# Shaping a minibinder against the chaperone NapD

A tyrosine stands out from one strand of NapD, a chaperone from Ferrimonas, where the first and third helices of a 68-residue minibinder meet it. Around it lie hydrophobic side chains, an arginine and several glutamates.

Target sequence: MSNEYHIAALVVHCRAESRASVCEAITAMEGAEIHAATEEGKLVVTLERNNRVDLQTGMHALSALPGVLSASLTYHRVENLDELGENNG

Starting binder: HNLSPEERIEESRSLAKKAAKFTYLLLVNQGFKGMSEKDKKEFRAFLREIADKPGGEMFMNFYLSVSQ

The predicted pose of the binder on its target:
Amino acid sequence: MSNEYHIAALVVHCRAESRASVCEAITAMEGAEIHAATEEGKLVVTLERNNRVDLQTGMHALSALPGVLSASLTYHRVENLDELGENNG
Amino acid sequence: HNLSPEERIEESRSLAKKAAKFTYLLLVNQGFKGMSEKDKKEFRAFLREIADKPGGEMFMNFYLSVSQ
Repeated sequence: MSNEYHIAALVVHCRAESRASVCEAITAMEGAEIHAATEEGKLVVTLERNNRVDLQTGMHALSALPGVLSASLTYHRVENLDELGENNG
Repeated sequence: HNLSPEERIEESRSLAKKAAKFTYLLLVNQGFKGMSEKDKKEFRAFLREIADKPGGEMFMNFYLSVSQ
């Protein structure tokens, strides 16, 4: 396991009639938070994970939710904890 | 560079929340031009804050795609 921390912001675009069920699914997702939603079904979501693979898995899960048309990153930051986290050892 | 790992994560979380805020504002205002003057000022400060950091170019690509 790498000593990294991943934080991303995404726009999840879903069909308008699916917005409630998509919101429910995102709320149940570990490390995910909904910050805003538009009337046309665009959801602004942050996702936090401990490594790249888990982040990619979460993004793929967002894209695969029923009613989701796309999930696109708008911001992604990685903190590399190894170089500055020696006392976390 | 004097920040603890926990402080760096919290700073990054704060930046991601700002990114989410401005993602929303860009979407609902159909770009920078539609934002209030207060939000424009804050958005310019945010862009400067991320310019020197990883992930800034991704946000810029989104910003340009919305603003046409």

All structures and binding outcomes here are computational estimates, and none has been measured. Each variant is made from the running best and compared with it. Residues belong to the binder unless marked as NapD's or the target's.

## Variant 1

Arginine 8 to glutamate and isoleucine 9 to phenylalanine both alter helix 1. Arg8 forms a salt bridge with target Glu79 and a hydrogen bond to target Asn80's backbone, while Ile9 rests against target Tyr5 and Leu81.

Predicted binding is much weaker. Glu8 touches only target Leu84, and Phe9 only target Tyr5. Reversing a charge beside a target glutamate is a plausible cost, though either mutation could contribute.

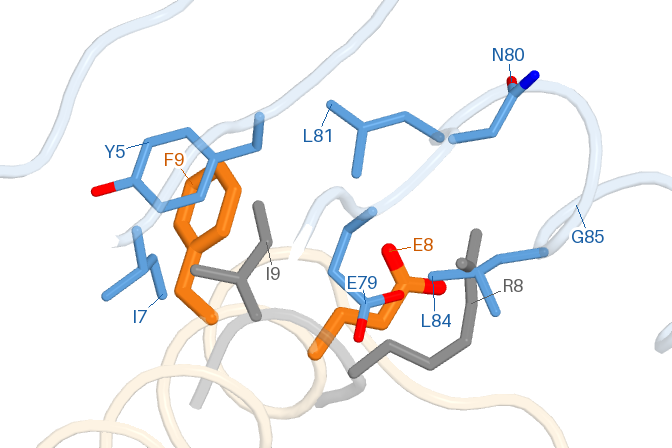
Arginine 8 to glutamate and isoleucine 9 to phenylalanine near target Tyr5, Glu79 and Leu81, with old side chains gray, new ones orange and target residues blue. Here and below, any dashes link polar atoms that lie close in one sampled model; the text counts only contacts that most of the models share.

## Variant 2

Serine 12 to alanine comes with leucine 15 to aspartate. Ser12 hydrogen-bonds to NapD's Arg77 and Glu79, and Leu15 lies against its central tyrosine, Tyr75.

Predicted affinity is higher, making this the running best. Ala12 still touches target Arg77, which now forms salt bridges with both Asp15 and the unchanged Glu11. These charge pairs may outweigh the lost hydrogen bonds, but neither mutation can be credited alone.

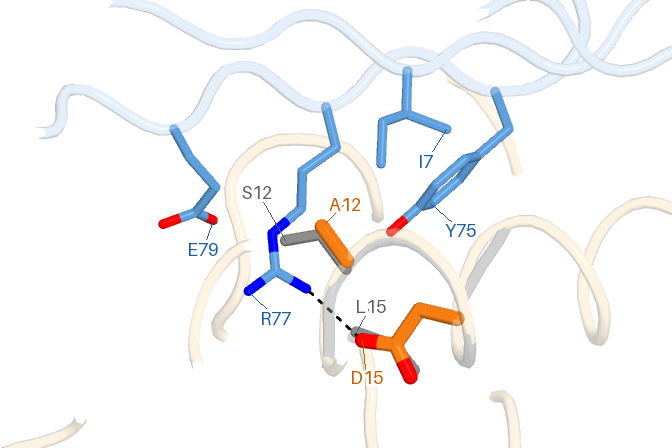
Serine 12 to alanine and leucine 15 to aspartate, with target Tyr75, Arg77 and Glu79.

## Variant 3

Isoleucine 9 to phenylalanine returns, alongside methionine 58 to phenylalanine. Ile9 contacts target Tyr5 and Leu81; Met58, in helix 3, lies along the target strand from Leu73 to His76.

Predicted binding is essentially unchanged, so the running best stays. Phe9 loses target Leu81, while Phe58 covers the same stretch as methionine. Both rings seem tolerated, unless their effects cancel.

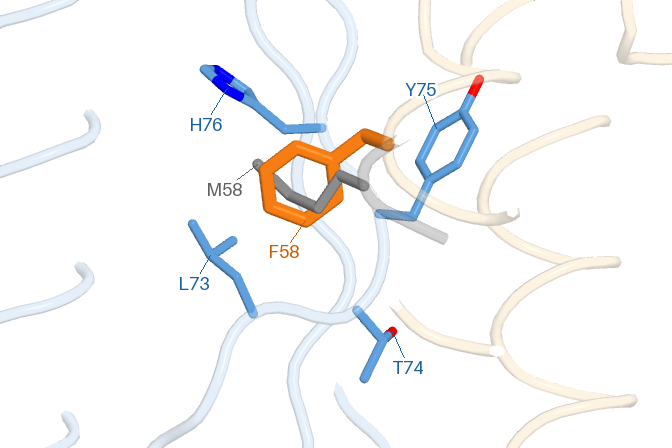
Methionine 58 to phenylalanine beside target Leu73 through His76.

## Variant 4

The mutations are aspartate 15 to valine and alanine 20 to leucine. Asp15 pairs with target Arg77, and Ala20, further along helix 1, meets target His35.

The pair has lower predicted affinity. Val15 trades the salt bridge for contact with target Tyr75, and Leu20 additionally reaches target Ala9, Val44, Val45 and Thr46. Those extra contacts might reflect crowding rather than a better fit.

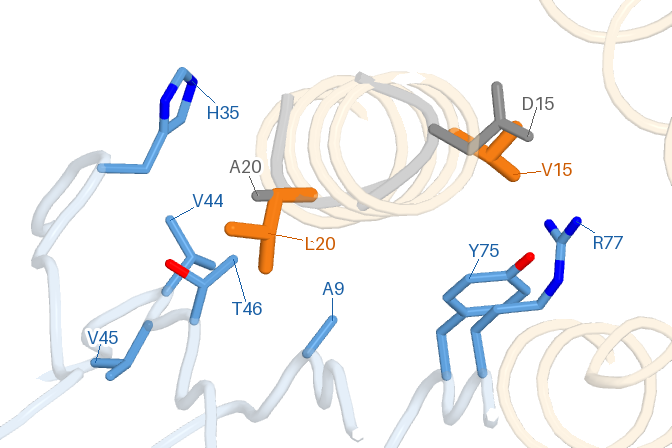
Aspartate 15 to valine and alanine 20 to leucine, with target His35, Val44, Tyr75 and Arg77.

## Variant 5

Arginine 8 to tryptophan replaces the partner of target Glu79 and Asn80, while methionine 58 to phenylalanine changes the residue covering target Leu73 through His76.

Binding is predicted to be weaker. Trp8 leans on target Glu79 and Leu84 without arginine's salt bridge or hydrogen bond. Since Phe58 keeps its contacts and appeared tolerable in variant 3, position 8 is the likelier cause.

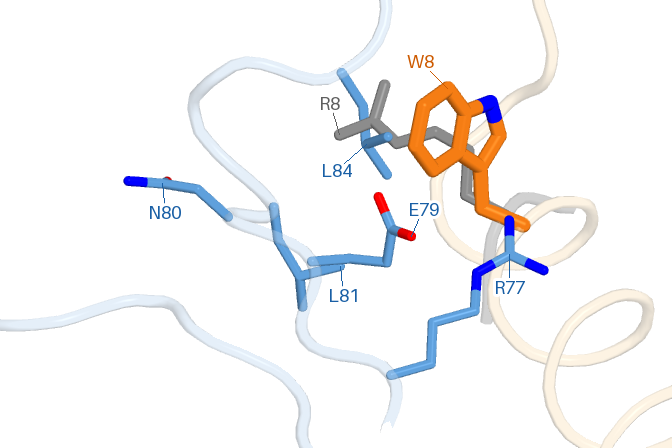
Arginine 8 to tryptophan near target Glu79, Asn80 and Leu84.

## Variant 6

Valine 28 to leucine accompanies phenylalanine 59 to arginine. Val28 only grazes target Thr38, and Phe59, in helix 3, shares a backbone hydrogen bond with target Thr74.

Predicted affinity is far lower. Leu28 makes no lasting contact, and Arg59 keeps the backbone bond. Gly55 and Glu57 gain backbone bonds to NapD, but Met58 loses most of its packing, suggesting an unfavorable rearrangement around helix 3.

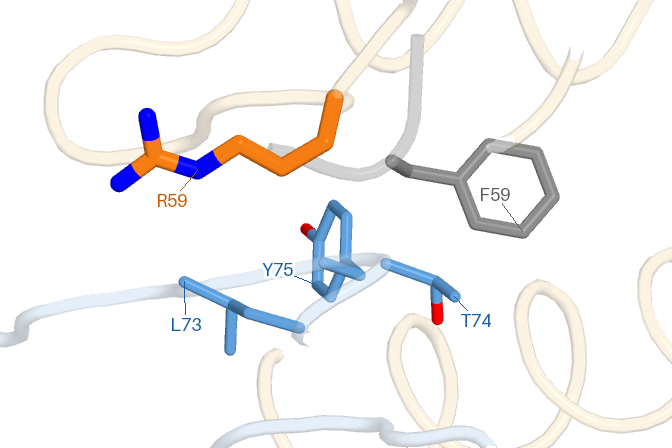
Phenylalanine 59 to arginine near target Leu73, Thr74 and Tyr75, with the old binder overlaid on the new pose.

## Variant 7

Arginine 8 to methionine is paired with threonine 23 to serine. Arg8 engages target Glu79 and Asn80; Thr23 touches target Val44 and hydrogen-bonds to target Thr74.

The result is weaker predicted binding. Ser23 preserves the hydrogen bond but leaves target Val44, and Met8 hardly reaches NapD. Losing arginine's polar contacts is again a reasonable explanation, though not an isolated one.

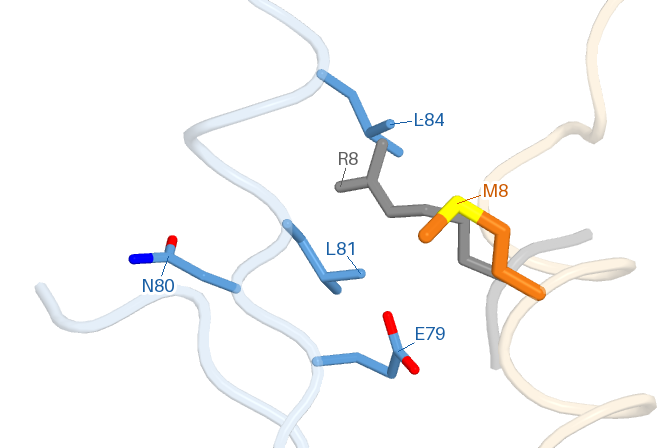
Arginine 8 to methionine beside target Glu79 and Asn80.

## Variant 8

Alanine 20 to isoleucine enlarges the residue facing target His35. Glycine 55 to methionine adds a side chain where a loop skims target Tyr75 and His76.

Predicted affinity falls sharply. Ile20 meets target His35 and Thr46, and Met55 settles on target Tyr75 and His76, but Phe59 loses its backbone bond and Tyr24 leaves target Thr38. Bulk at either site may unseat the binder.

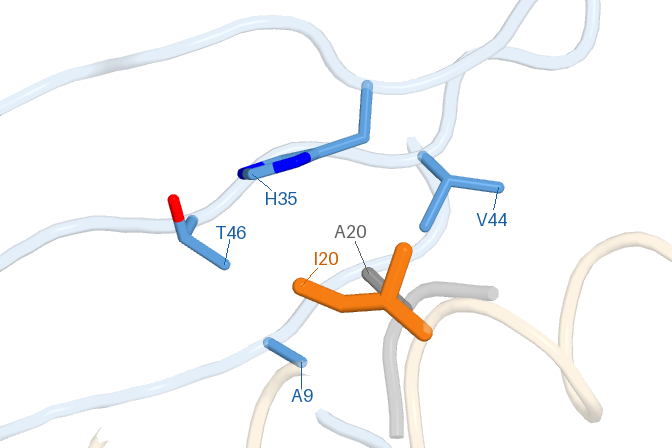
Alanine 20 to isoleucine among target Ala9, His35, Val44 and Thr46.

## Variant 9

Aspartate 15 to glutamate lengthens a partner of target Arg77, and alanine 16 to tyrosine replaces a methyl group lying against target Ile7 and Tyr75.

This variant is predicted to bind much more weakly. Glu15 retains the salt bridge and Tyr16 hydrogen-bonds to target Glu48, yet Arg8 loses its bridge to target Glu79. The large ring may displace helix 1.

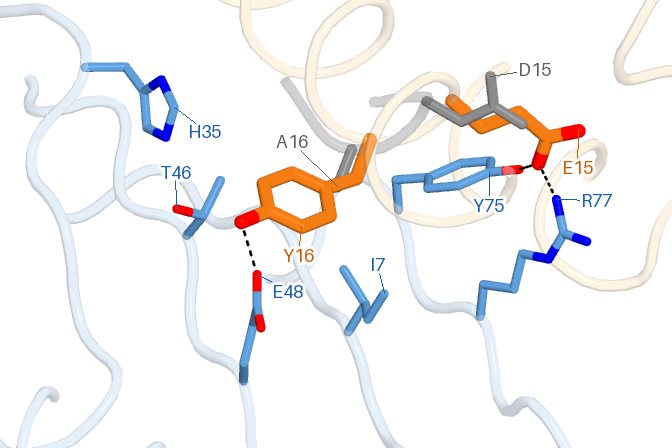
Aspartate 15 to glutamate and alanine 16 to tyrosine, with target Ile7, Glu48, Tyr75 and Arg77.

## Variant 10

Isoleucine 9 to glutamate and alanine 12 to glutamate add negative charge. Ile9 sits against target Tyr5 and Leu81, and Ala12 against target Arg77.

Predicted affinity is much lower. Glu9 loses target Leu81. Glu12 takes over Glu11's bridge to target Arg77 but lies close to target Glu79, so repulsion and poorer hydrophobic packing could both contribute.

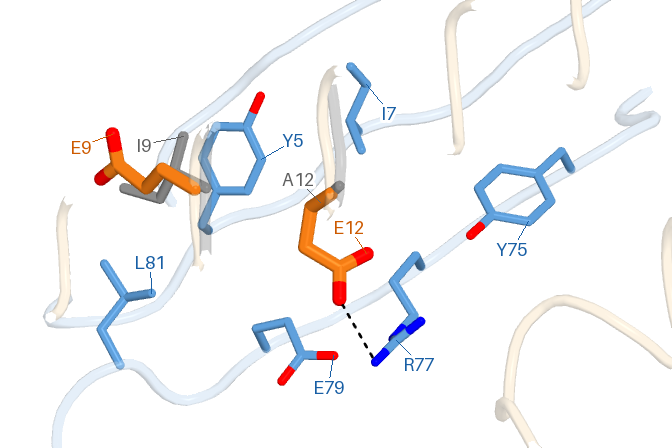
Isoleucine 9 and alanine 12 to glutamate, near target Tyr5, Arg77, Glu79 and Leu81.

## Variant 11

Methionine 58 to leucine is the sole mutation, at the residue spanning target Leu73 through His76.

Predicted affinity holds about level, and methionine is retained. Leu58 loses target His76 but covers the rest, suggesting that another hydrophobic side chain can do this job.

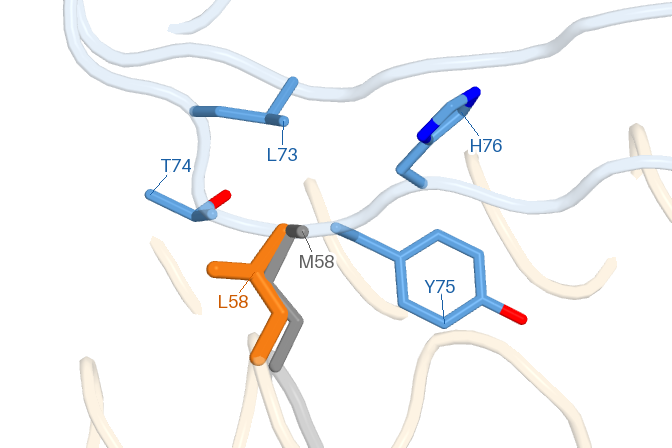
Methionine 58 to leucine beside target Leu73 through His76.

## Variant 12

Alanine 12 to glutamine puts a longer, polar side chain where alanine touches target Arg77.

Predicted binding weakens. Gln12 gains a hydrogen bond to target Glu79, while Glu11 loses its salt bridge to target Arg77. As with glutamate here, a long side chain seems to disturb the arrangement around that arginine.

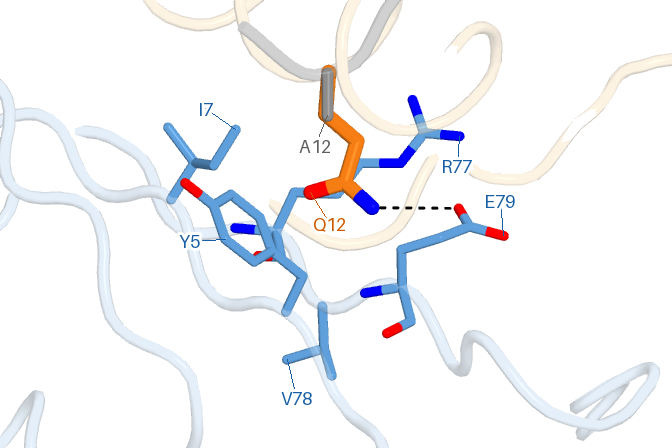
Alanine 12 to glutamine near target Tyr5, Arg77 and Glu79.

## Variant 13

Aspartate 15 to tyrosine exchanges an acid paired with target Arg77 for an aromatic ring.

There is little change in predicted affinity, and Asp15 stays. Tyr15 rests on target Tyr75, while both salt bridges to target Arg77 disappear. Aromatic packing may compensate, as may Lys53 no longer lying near that arginine's like charge.

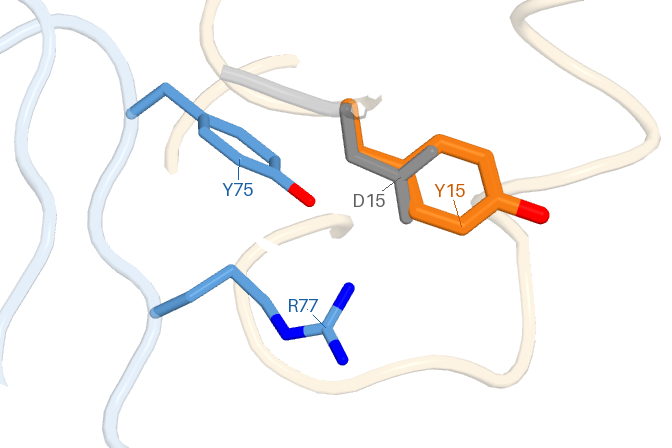
Aspartate 15 to tyrosine with target Tyr75 and Arg77.

## Variant 14

Leucine 27 to glutamate joins phenylalanine 62 to leucine. Leu27, in helix 1, contacts target Val11 and Lys42; Phe62, in helix 3, covers target Thr74.

Far weaker binding is predicted. Glu27 forms a salt bridge with target Lys42 but leaves target Val11, and Leu62 has no stable contact. The charge pair apparently cannot repay the lost packing and Thr23's broken hydrogen bond.

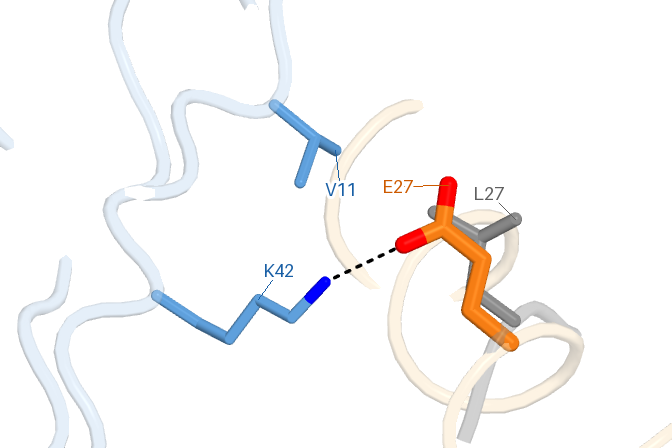
Leucine 27 to glutamate near target Val11 and Lys42, with the old binder overlaid on the new pose.

## Variant 15

Isoleucine 9 to valine trims one carbon from the side chain touching target Tyr5 and Leu81.

Predicted binding is stronger, and Val9 joins Ala12 and Asp15 in the running best. Valine keeps both partners, and Glu11 now also nestles against target Arg77. The smaller side chain may let the helix settle more comfortably.

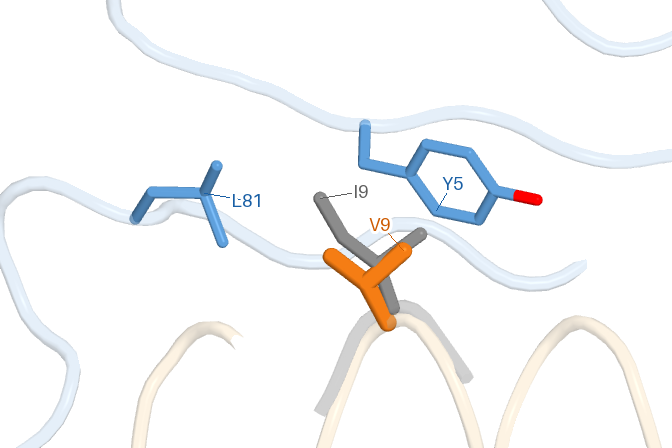
Isoleucine 9 to valine with target Tyr5 and Leu81.

## Variant 16

Proline 5 to phenylalanine is combined with alanine 20 to serine. Pro5, early in helix 1, touches target Leu81, and Ala20 touches target His35.

Predicted affinity drops steeply. The binder cannot be placed reliably on NapD, so there are no trustworthy contacts to explain the loss.

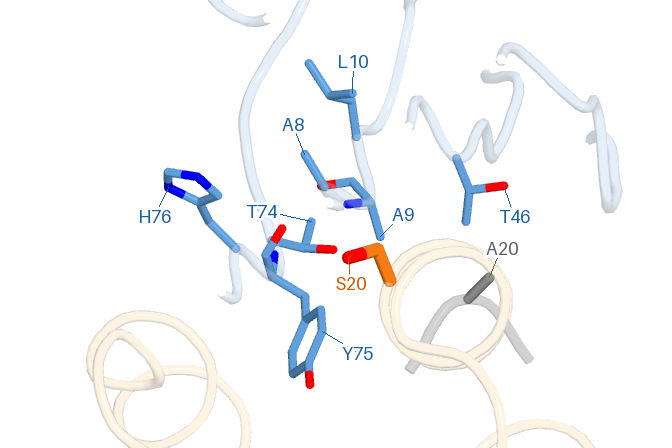
Alanine 20 to serine near target Ala9, Thr46 and Thr74, with the variant overlaid on the earlier design's pose.

## Variant 17

Phenylalanine 43 to leucine, in helix 2, comes with methionine 60 to tyrosine, in helix 3. Neither original residue consistently touches NapD.

The pair gives higher predicted affinity and enters the running best. The new residues make no lasting target contact either, so contacts do not explain the gain. Altered packing within the binder is one possibility.

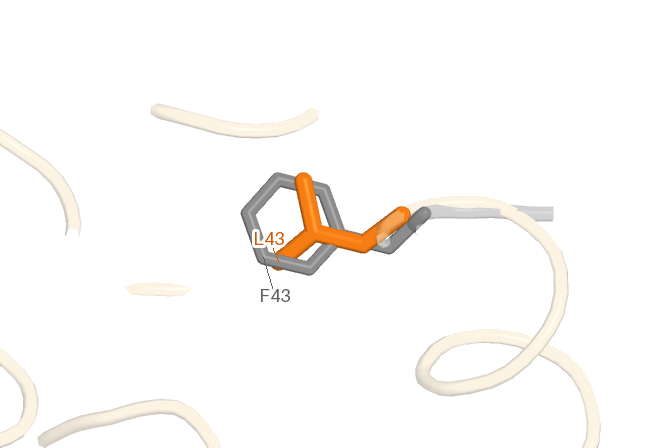
Phenylalanine 43 to leucine, with no target residue near enough to draw.

## Variant 18

Methionine 58 to glutamine places an amide of similar length where methionine follows target Leu73 through His76.

Affinity is predicted to be lower, so Met58 stays. Gln58 hydrogen-bonds to the backbone of target His76 but loses target Tyr75. Leucine and phenylalanine both kept that tyrosine contact, which suggests that hydrophobic cover matters more than the added bond.

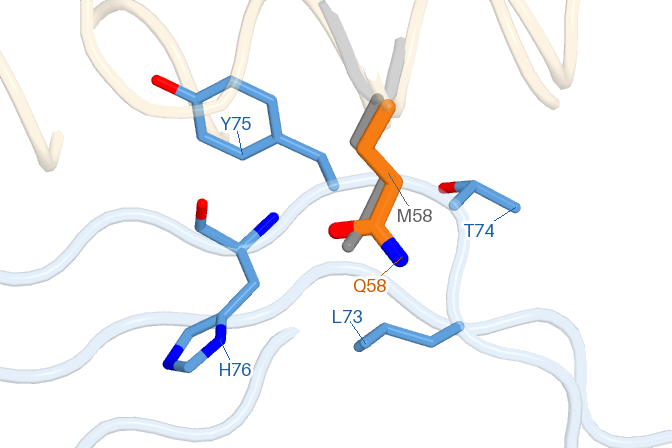
Methionine 58 to glutamine beside target Leu73 through His76.

## What NapD wants from a binder

The best design overall is variant 17, with a confidently modelled interface and far stronger predicted binding than the start. It carries isoleucine 9 to valine, serine 12 to alanine, leucine 15 to aspartate, phenylalanine 43 to leucine and methionine 60 to tyrosine.

Final binder: HNLSPEERVEEARSDAKKAAKFTYLLLVNQGFKGMSEKDKKELRAFLREIADKPGGEMFYNFYLSVSQ

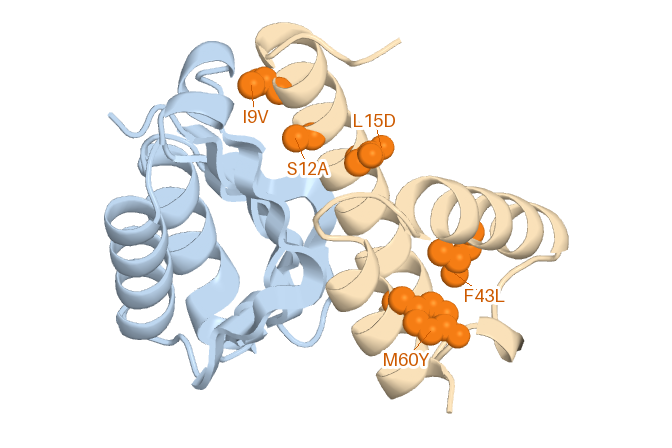
The final complex, with NapD pale blue, the binder pale orange and side chains that differ from the start as orange spheres.

Along helix 1, the predictions favor arginine at position 8 for target Glu79 and Asn80, a compact hydrophobic residue at 9 for target Tyr5 and Leu81, and alanine at 12. Acids at 11 and 15 complement target Arg77, although tyrosine at 15 serves about as well. In helix 3, position 58 is best kept hydrophobic against target Tyr75. Leu43 and Tyr60 are favored together, without steady target contact.

Less certainly, because the evidence comes from paired mutations (as it does for Arg8), the predictions favor keeping Ala16, Ala20, Leu27, Phe59 and Phe62. They argue against bulk at the alanine positions, acids at 9 and 12 together, and giving up packing at 27 or 58 for a new polar bond.